Tuning a minibinder against malate dehydrogenase

The target is malate dehydrogenase from Aspergillaceae.

Target sequence: MTTAKQSRYYADPEKAKEFAAALLVKAGLESEDARSMAECLVLADVRGVDTHGLARLPQYLDRVSNGRVNARPSIKITDKTPVVAHLDGDNGFGFVVATRGMDEAIKRA

Starting binder: GDVVETIRVPAIADDGREVEIELVLRRSRDPEEDVSRYALEARVDGQVLTLPVLKFYDPETPLPVYARFLS

Predicted structure:
Amino acid sequence: MTTAKQSRYYADPEKAKEFAAALLVKAGLESEDARSMAECLVLADVRGVDTHGLARLPQYLDRVSNGRVNARPSIKITDKTPVVAHLDGDNGFGFVVATRGMDEAIKRA
Amino acid sequence: GDVVETIRVPAIADDGREVEIELVLRRSRDPEEDVSRYALEARVDGQVLTLPVLKFYDPETPLPVYARFLS
Repeated sequence: MTTAKQSRYYADPEKAKEFAAALLVKAGLESEDARSMAECLVLADVRGVDTHGLARLPQYLDRVSNGRVNARPSIKITDKTPVVAHLDGDNGFGFVVATRGMDEAIKRA
Repeated sequence: GDVVETIRVPAIADDGREVEIELVLRRSRDPEEDVSRYALEARVDGQVLTLPVLKFYDPETPLPVYARFLS
């Protein structure tokens, strides 16, 4: 006899963002980077991209706490030609590096 | 492991009940290797949830969602 199935729950994404951002700041990220990363994680959950969402936050915290990821990268963008630039992420989180790279690309457009 | 942070998050169950989900981040340390290990737990009414059942709603139109890797 089957006992019971577990209900699904639809949580407030704003509270989840606050939680993730606060934890990333405690792990050493700058506030703006932490907020940006938290938004990406929760957006992935909202859009159903389950392998990059809030459930992965412990693994990201593990990586930064053990030094595999740089919490405060000095991200450098170097122009190679008028239409080509190199981005040095300084071993930062991909979310943070990609967001800052996108912001710079927008400025140069 | 030790509780690092807890937050209570409003949620709606798929049967329409308004509930509160407790999100708990725990940390344990290996004293020999000085390495932190984190774990995330969600609870409703004292019952631990598996993370695939926890979704997030769009405030305009609540939808089932789940996390996935972005490459």

Every structure and binding outcome here is a computed prediction, and none comes from a measurement.

Round 1. Is the target predicted to be bound less tightly after the binder mutations L49→I, K55→I and F56→I?

Result: Yes, less tightly, so the starting design remains the running best. In the binder's fourth strand, I55 keeps the backbone hydrogen bonds to target Y9 and A11, and loop residue I49 still touches target Y9. I56, smaller than phenylalanine, loses target A11 and A16. That may contribute, but no mutation is isolated.

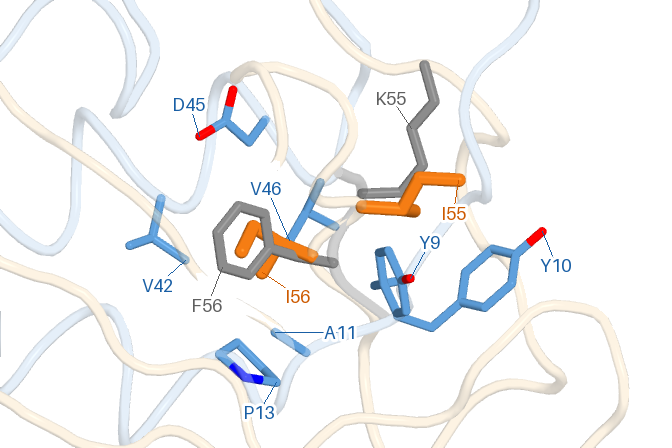
Binder F56→I and K55→I near target Y9, Y10, A11, P13 and D45, with old side chains gray, new ones orange and target residues blue. The close-ups each come from a single predicted structure, whose polar contacts are dashed; only those that persist from model to model count as bonds in the text.

Round 2. What do I7→Y and K55→Y do to the modelled interaction?

Result: They loosen it, and both are dropped. In the binder's first strand, Y7 hydrogen-bonds to target E18 but gives up target K15, while nearby binder V9 loses target D12 and K15. Binder Y55 adds contact with target R8. The bulky rings may unsettle the first strand's fit.

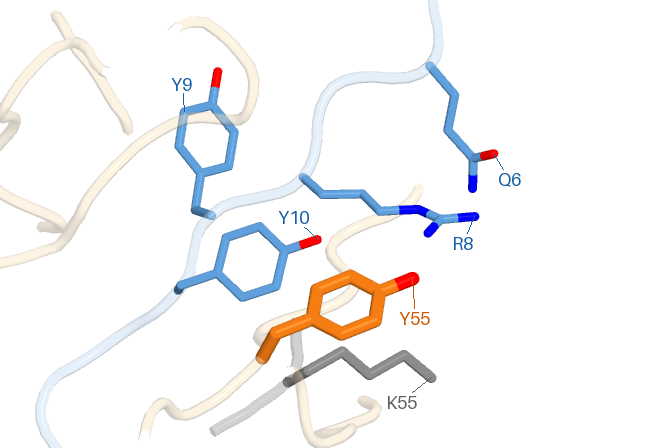
Binder K55→Y beside target Q6, R8, Y9 and Y10.

Round 3. How would P10→K, Y57→V and Y66→I change predicted binding?

Result: They likely wouldn't, and the starting design stays. Binder K10 keeps its backbone hydrogen bond to target D12. Loop residue V57 keeps its own to target A11, while trading contact with target D12 and P13 for Y10, which I66 in the binder's helix also reaches. The preserved backbone bonds may explain the tolerance.

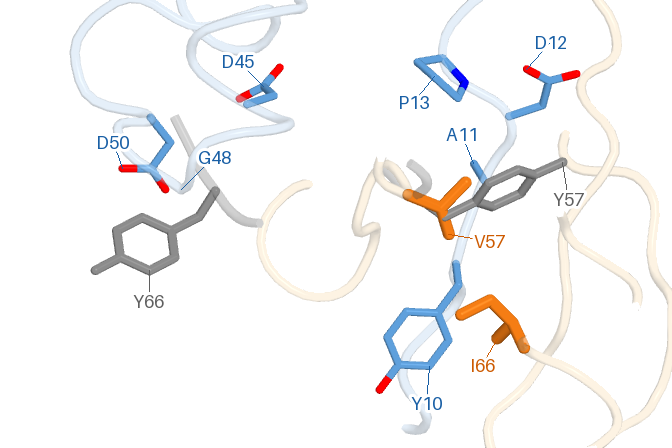
Binder Y57→V and Y66→I near target Y10, A11, D12 and P13.

Round 4. How does a variant with L40→F, V44→Q and A67→I fare against the running best?

Result: It fares worse in the prediction and is set aside. F40, in the binder's third strand, adds target L23 and L57 to its neighbours. Loop residue Q44 hydrogen-bonds to target Y9, and helix residue I67 reaches target L54 and A55. These gains don't explain the decline, though binder K55 now sits close to the like-charged target R8.

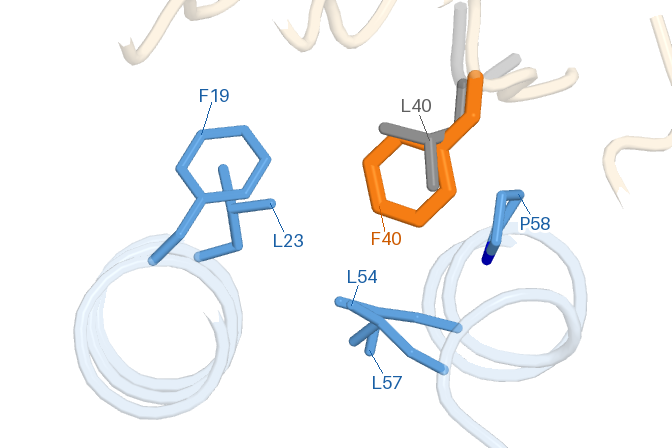
Binder L40→F among target F19, L23, L54, L57 and P58.

Round 5. Would L25→M and V44→H leave the binder holding the target any differently in the model?

Result: Yes, far more strongly, and this becomes the running best. In the binder's second strand, L25 touches target L23 and L61; M25 keeps both and adds F19, L57 and P58. Methionine's long, flexible side chain plausibly suits this hydrophobic patch between target helices. Binder H44 rests against target Y9, as valine does. Methionine makes the more visible change, but the gain belongs to the pair.

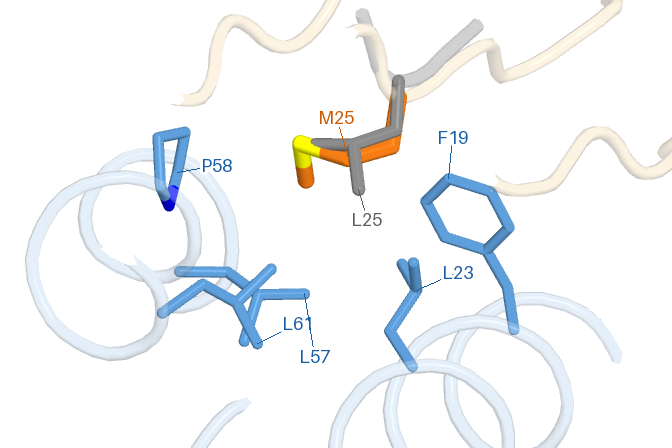
Binder L25→M among target F19, L23, L57, P58 and L61.

Round 6. Is the target expected to be bound less tightly after E5→H and Y57→F?

Result: No, about equally tightly, and neither is kept. In the binder's first strand, H5 loses the salt bridge to target K26 but stays against target F19 and L23 and adds A22. Binder F57 retains tyrosine's contacts and adds target Y10. Neither the salt bridge nor the hydroxyl looks essential.

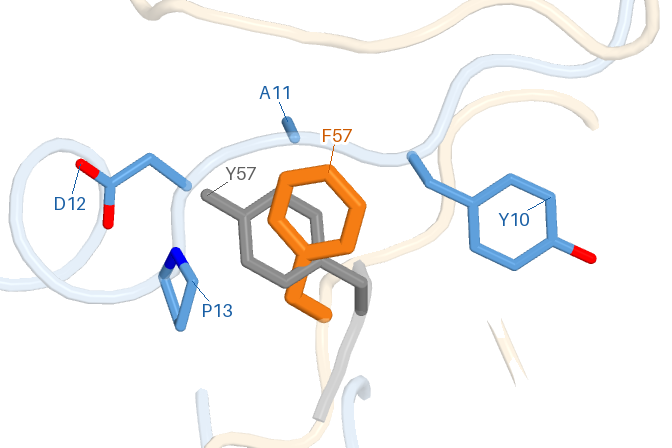
Binder Y57→F beside target Y10, A11, D12 and P13.

Round 7. What do A13→K, L49→I and V53→N do to the predicted interaction?

Result: They tighten it, and all three join M25 and H44 in the running best. Binder loop residue N53 keeps the backbone bond to target Y9, hydrogen-bonds to target Q6 and touches R8. An amide plausibly suits this polar stretch better than valine. Binder K13 and I49 touch target Y9 like their predecessors. New hydrogen bonds also link binder H44 to target Y9, and the backbones of binder V48 and T50 to target Q6, so the whole loop may sit better.

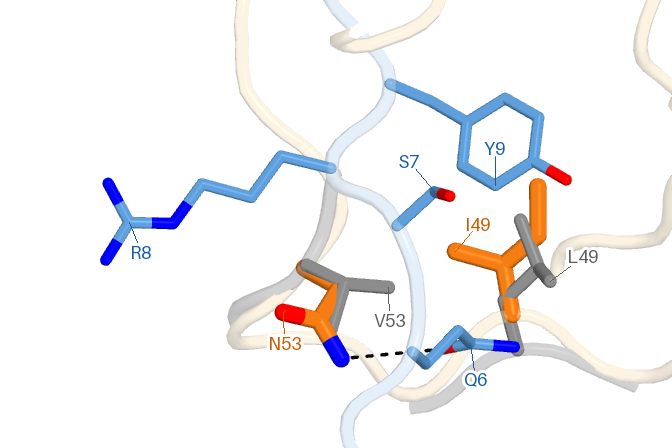
Binder V53→N and L49→I beside target Q6, S7, R8 and Y9.

Round 8. How would S36→V, R37→S and P59→L change the modelled interaction?

Result: Probably very little, so none is carried forward. In the binder's third strand, V36 keeps the backbone bond to target N66 and adds contact with S65, while position 37 only grazes target D62 either way. Binder loop residue L59 meets target P13 just as proline does.

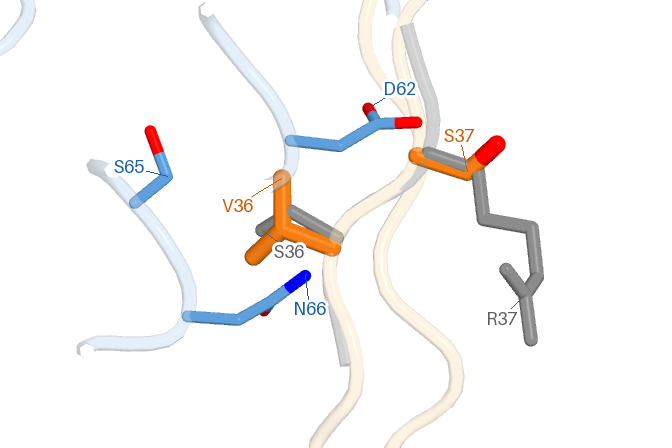
Binder S36→V and R37→S near target D62, S65 and N66.

Round 9. How does the R8→P, I12→V and Y57→A variant compare with the running best?

Result: It is predicted to fare about equally and is not adopted. In the binder's first strand, position 8 hardly meets target K15 before or after, and V12 keeps its backbone bond to target Y10. Binder A57 sheds the ring's contacts along target Y10 to P13 but keeps the backbone bond to A11, suggesting that the backbone matters most here.

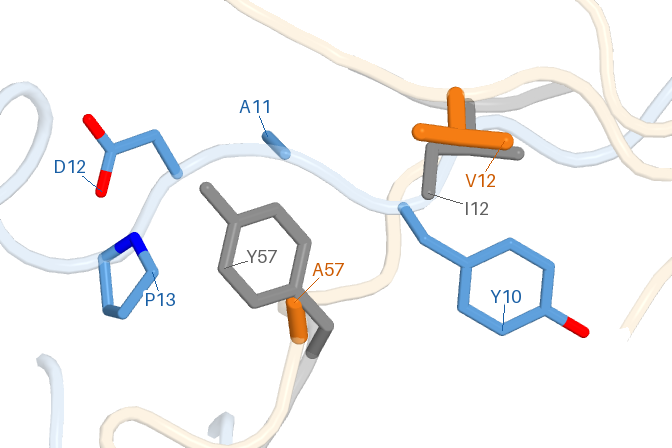
Binder Y57→A and I12→V near target Y10, A11, D12 and P13.

Round 10. Would I7→R, P10→W and I21→M make any difference to predicted binding?

Result: No, essentially none, and the running best stands. Binder R7 holds on to target F19 but loses K15 and E18, and binder W10 keeps the backbone bond to target D12. In the second strand, M21 leaves target Y9, which binder A11 now touches, perhaps compensating.

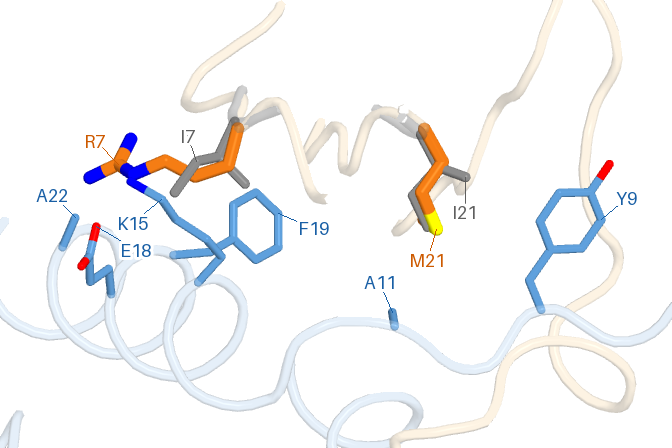
Binder I7→R and I21→M near target Y9, A11, K15, E18 and F19.

Round 11. Is the target predicted to be held less tightly after E5→R, A11→M and N53→P?

Result: Yes, much less tightly, and all three are dropped. Binder P53 loses the hydrogen bonds to target Q6 and Y9, touching D50 instead. Proline has no backbone NH to donate and restricts the loop's shape, making it a likely contributor. Binder R5 replaces the salt bridge partner of target K26 with a like charge, and first-strand M11 spreads across target Y9 to A11. Either could add to the cost.

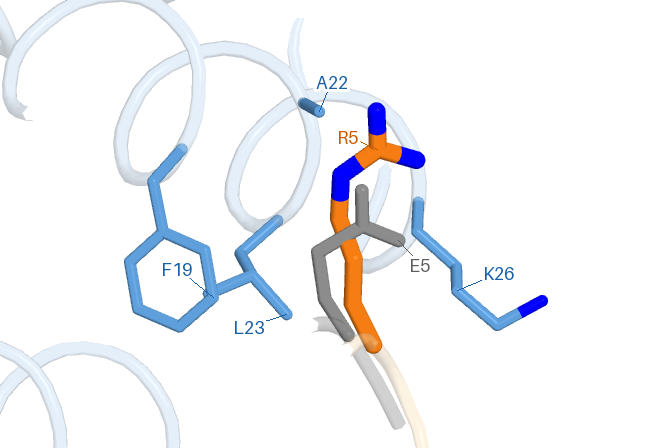
Binder E5→R near target F19, A22, L23 and K26.

Round 12. What do I21→Q, S36→E and P59→Y do to the computed interaction?

Result: They loosen it, so the running best is unchanged. Binder E36 keeps the backbone bond to target N66, and binder Y59 gains a hydrogen bond to target D12. Binder Q21 still touches target Y9, but binder H44 loses its hydrogen bond to that tyrosine. A polar residue at 21 may disturb the ring's surroundings.

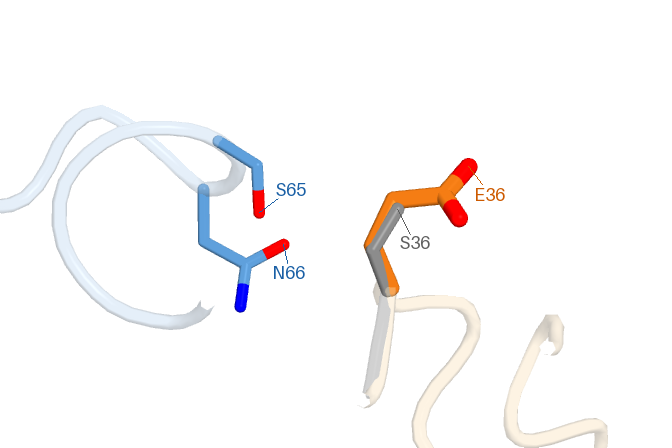
Binder S36→E beside target S65 and N66.

Round 13. How would I12→L and D14→I change predicted binding?

Result: They likely wouldn't, and neither is kept. Binder L12 preserves the backbone bond to target Y10. In the following loop, I14 gives up aspartate's hydrogen bonds to the backbone of target R8. A new bond from binder K13 to target S7 may offset that loss.

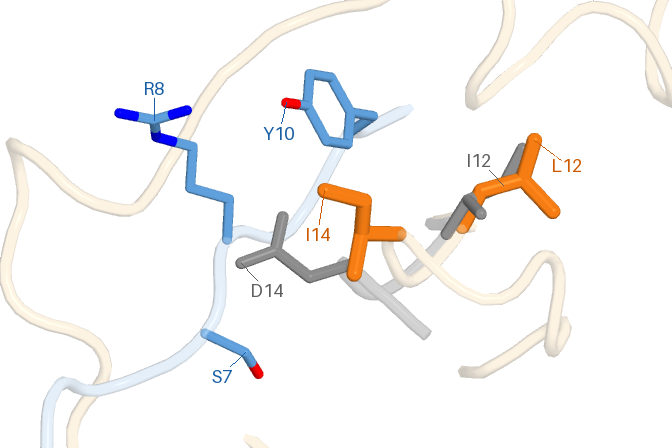
Binder I12→L and D14→I near target S7, R8 and Y10.

Round 14. How does a variant carrying I21→H, K55→A and L70→R fare against the running best?

Result: It fares far worse in the model and is discarded. Binder A55 keeps its backbone bonds and H21 still touches target Y9, while R70, in the binder's helix, loses leucine's contact with target Y10. The hydrogen bonds from binder H44 to target Y9, and from binder V48 and T50 to target Q6, disappear. As in round 12, a polar residue at 21 coincides with losing the H44 bond, though it is not tested alone.

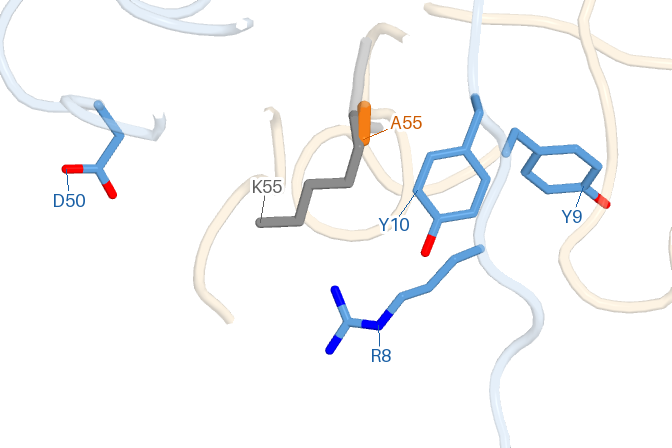
Binder K55→A near target R8, Y9, Y10 and D50.

Round 15. Would L23→F, T50→Q and L70→Q alter how strongly the target is predicted to be bound?

Result: No, hardly at all, and the running best stays. In the binder's second strand, F23 extends from target F19 to A16 and L54. Loop residue Q50 retains only its backbone bond to target Q6. Binder Q70 loses target Y10, so that loss alone probably doesn't explain round 14.

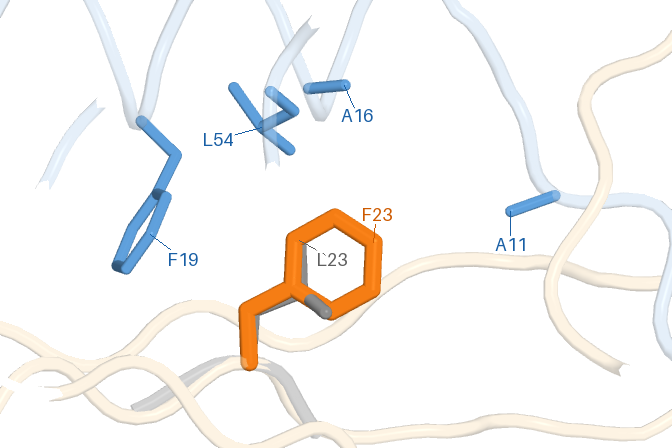
Binder L23→F among target A11, A16, F19 and L54.

Round 16. Is the target expected to be bound less tightly after F56→L and Y57→R?

Result: No, about as tightly, and the pair is not adopted. Binder L56 stays against target A11, A16 and D45, exchanging target L54 for V42. Binder R57 loses the hydrogen bond to target D12 but keeps the backbone bond to A11. Leucine seems an adequate hydrophobic stand-in for the ring.

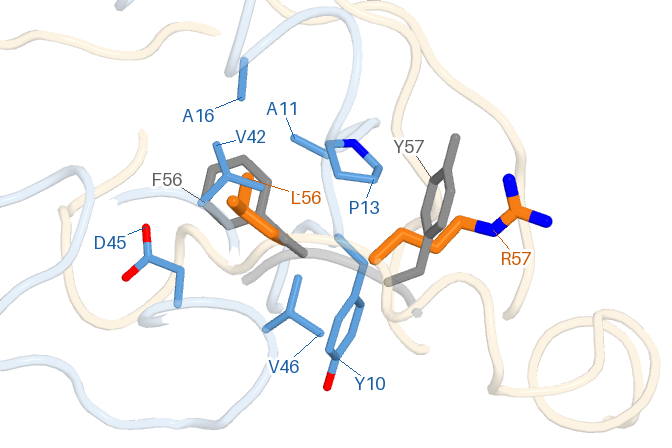
Binder F56→L and Y57→R near target Y10, A11, P13, A16, V42 and D45.

Round 17. What do V48→L, K55→I and F56→I do to the modelled interaction?

Result: Nothing notable; it holds, and the running best remains. Binder L48 and I55 keep their backbone bonds, and I56 trades target A11 and L54 for P13. The same mutations at 55 and 56 accompany a decline in round 1, so their effect seems to depend on the rest of the binder. Here I56 retains target A16.

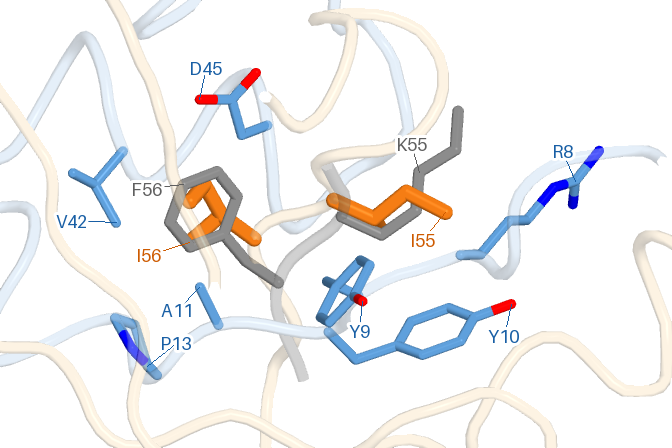
Binder F56→I and K55→I near target R8, Y9, Y10, A11, P13 and D45.

Round 18. How would I49→L, F56→L and Y57→R change predicted binding?

Result: They would likely leave it as it is, and none is kept. Binder L49 touches target Y9 as isoleucine does, L56 adds target V42, and R57 keeps its backbone bond. Only position 49 differs from round 16, suggesting that isoleucine there contributes little to the gain in round 7.

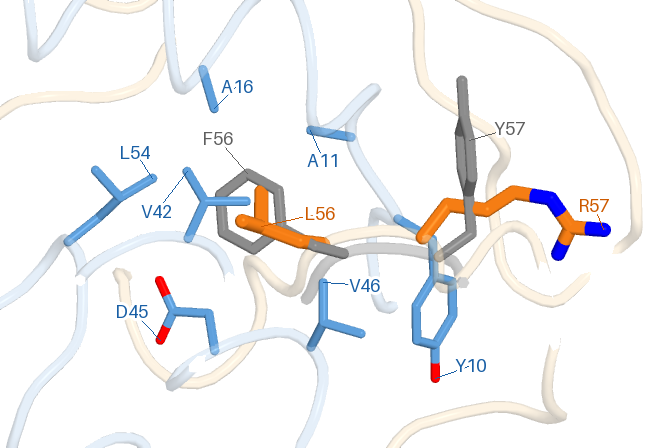
Binder F56→L and Y57→R near target Y10, A11, A16, V42, D45 and L54.

Round 19. How does the L23→W and Y66→W variant compare with the running best?

Result: It is predicted to fare worse and is set aside. Binder W23 reaches target A16, F19 and L54, as phenylalanine does in round 15, but binder M25 now loses target F19 and binder L40 loses target L54. Tryptophan may crowd its neighbours. Binder W66 also loses target Y10, so the cause is uncertain.

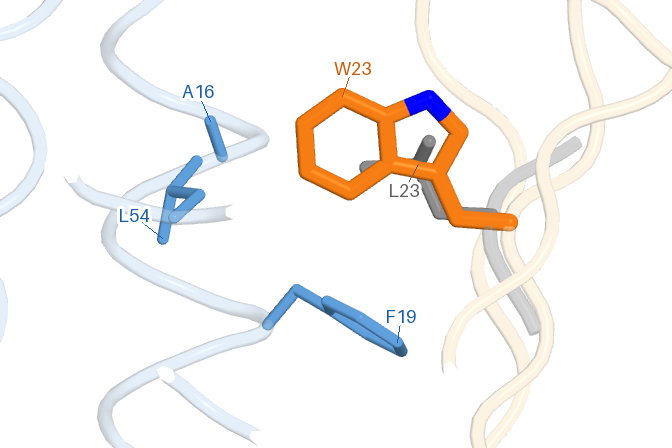
Binder L23→W among target A16, F19 and L54.

The best design overall comes from round 7 and carries A13→K, L25→M, V44→H, L49→I and V53→N. It is predicted to bind far better than the start, with a confidently modelled interface.

Final binder: GDVVETIRVPAIKDDGREVEIELVMRRSRDPEEDVSRYALEARHDGQVITLPNLKFYDPETPLPVYARFLS

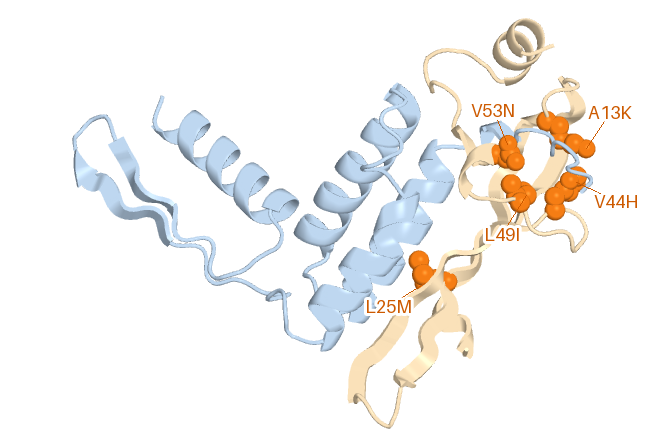
The final complex, with the target pale blue, the binder pale orange and side chains that differ from the start as orange spheres.

So what does this target want? The predictions favor backbone pairing along both sides of target Y9 to D12, through binder positions 10 and 12 on one side and 53, 55 and 57 on the other. Side chains at 10, 12 and 57 can vary widely or modestly, with 57 tolerating everything tried from alanine to arginine. Lysine is the safer choice at 55, and phenylalanine or leucine suits 56.

On the hydrophobic patch of target F19, L23, L54, L57, P58 and L61, they favor flexible, moderately sized nonpolar side chains: methionine at binder 25, leucine at 40, and leucine or phenylalanine at 23. Around target Y9, they favor histidine at binder 44 with nonpolar residues at 21 and 49. Target Q6 is best served by asparagine at binder 53 and the backbone of the neighbouring loop.

The predictions argue against proline at binder 53, polar residues at 21, arginine at 5 facing target K26, and tryptophan at 23. Each appears only alongside other mutations, so these warnings are inferences, and extra contacts alone are no guarantee of better predicted binding.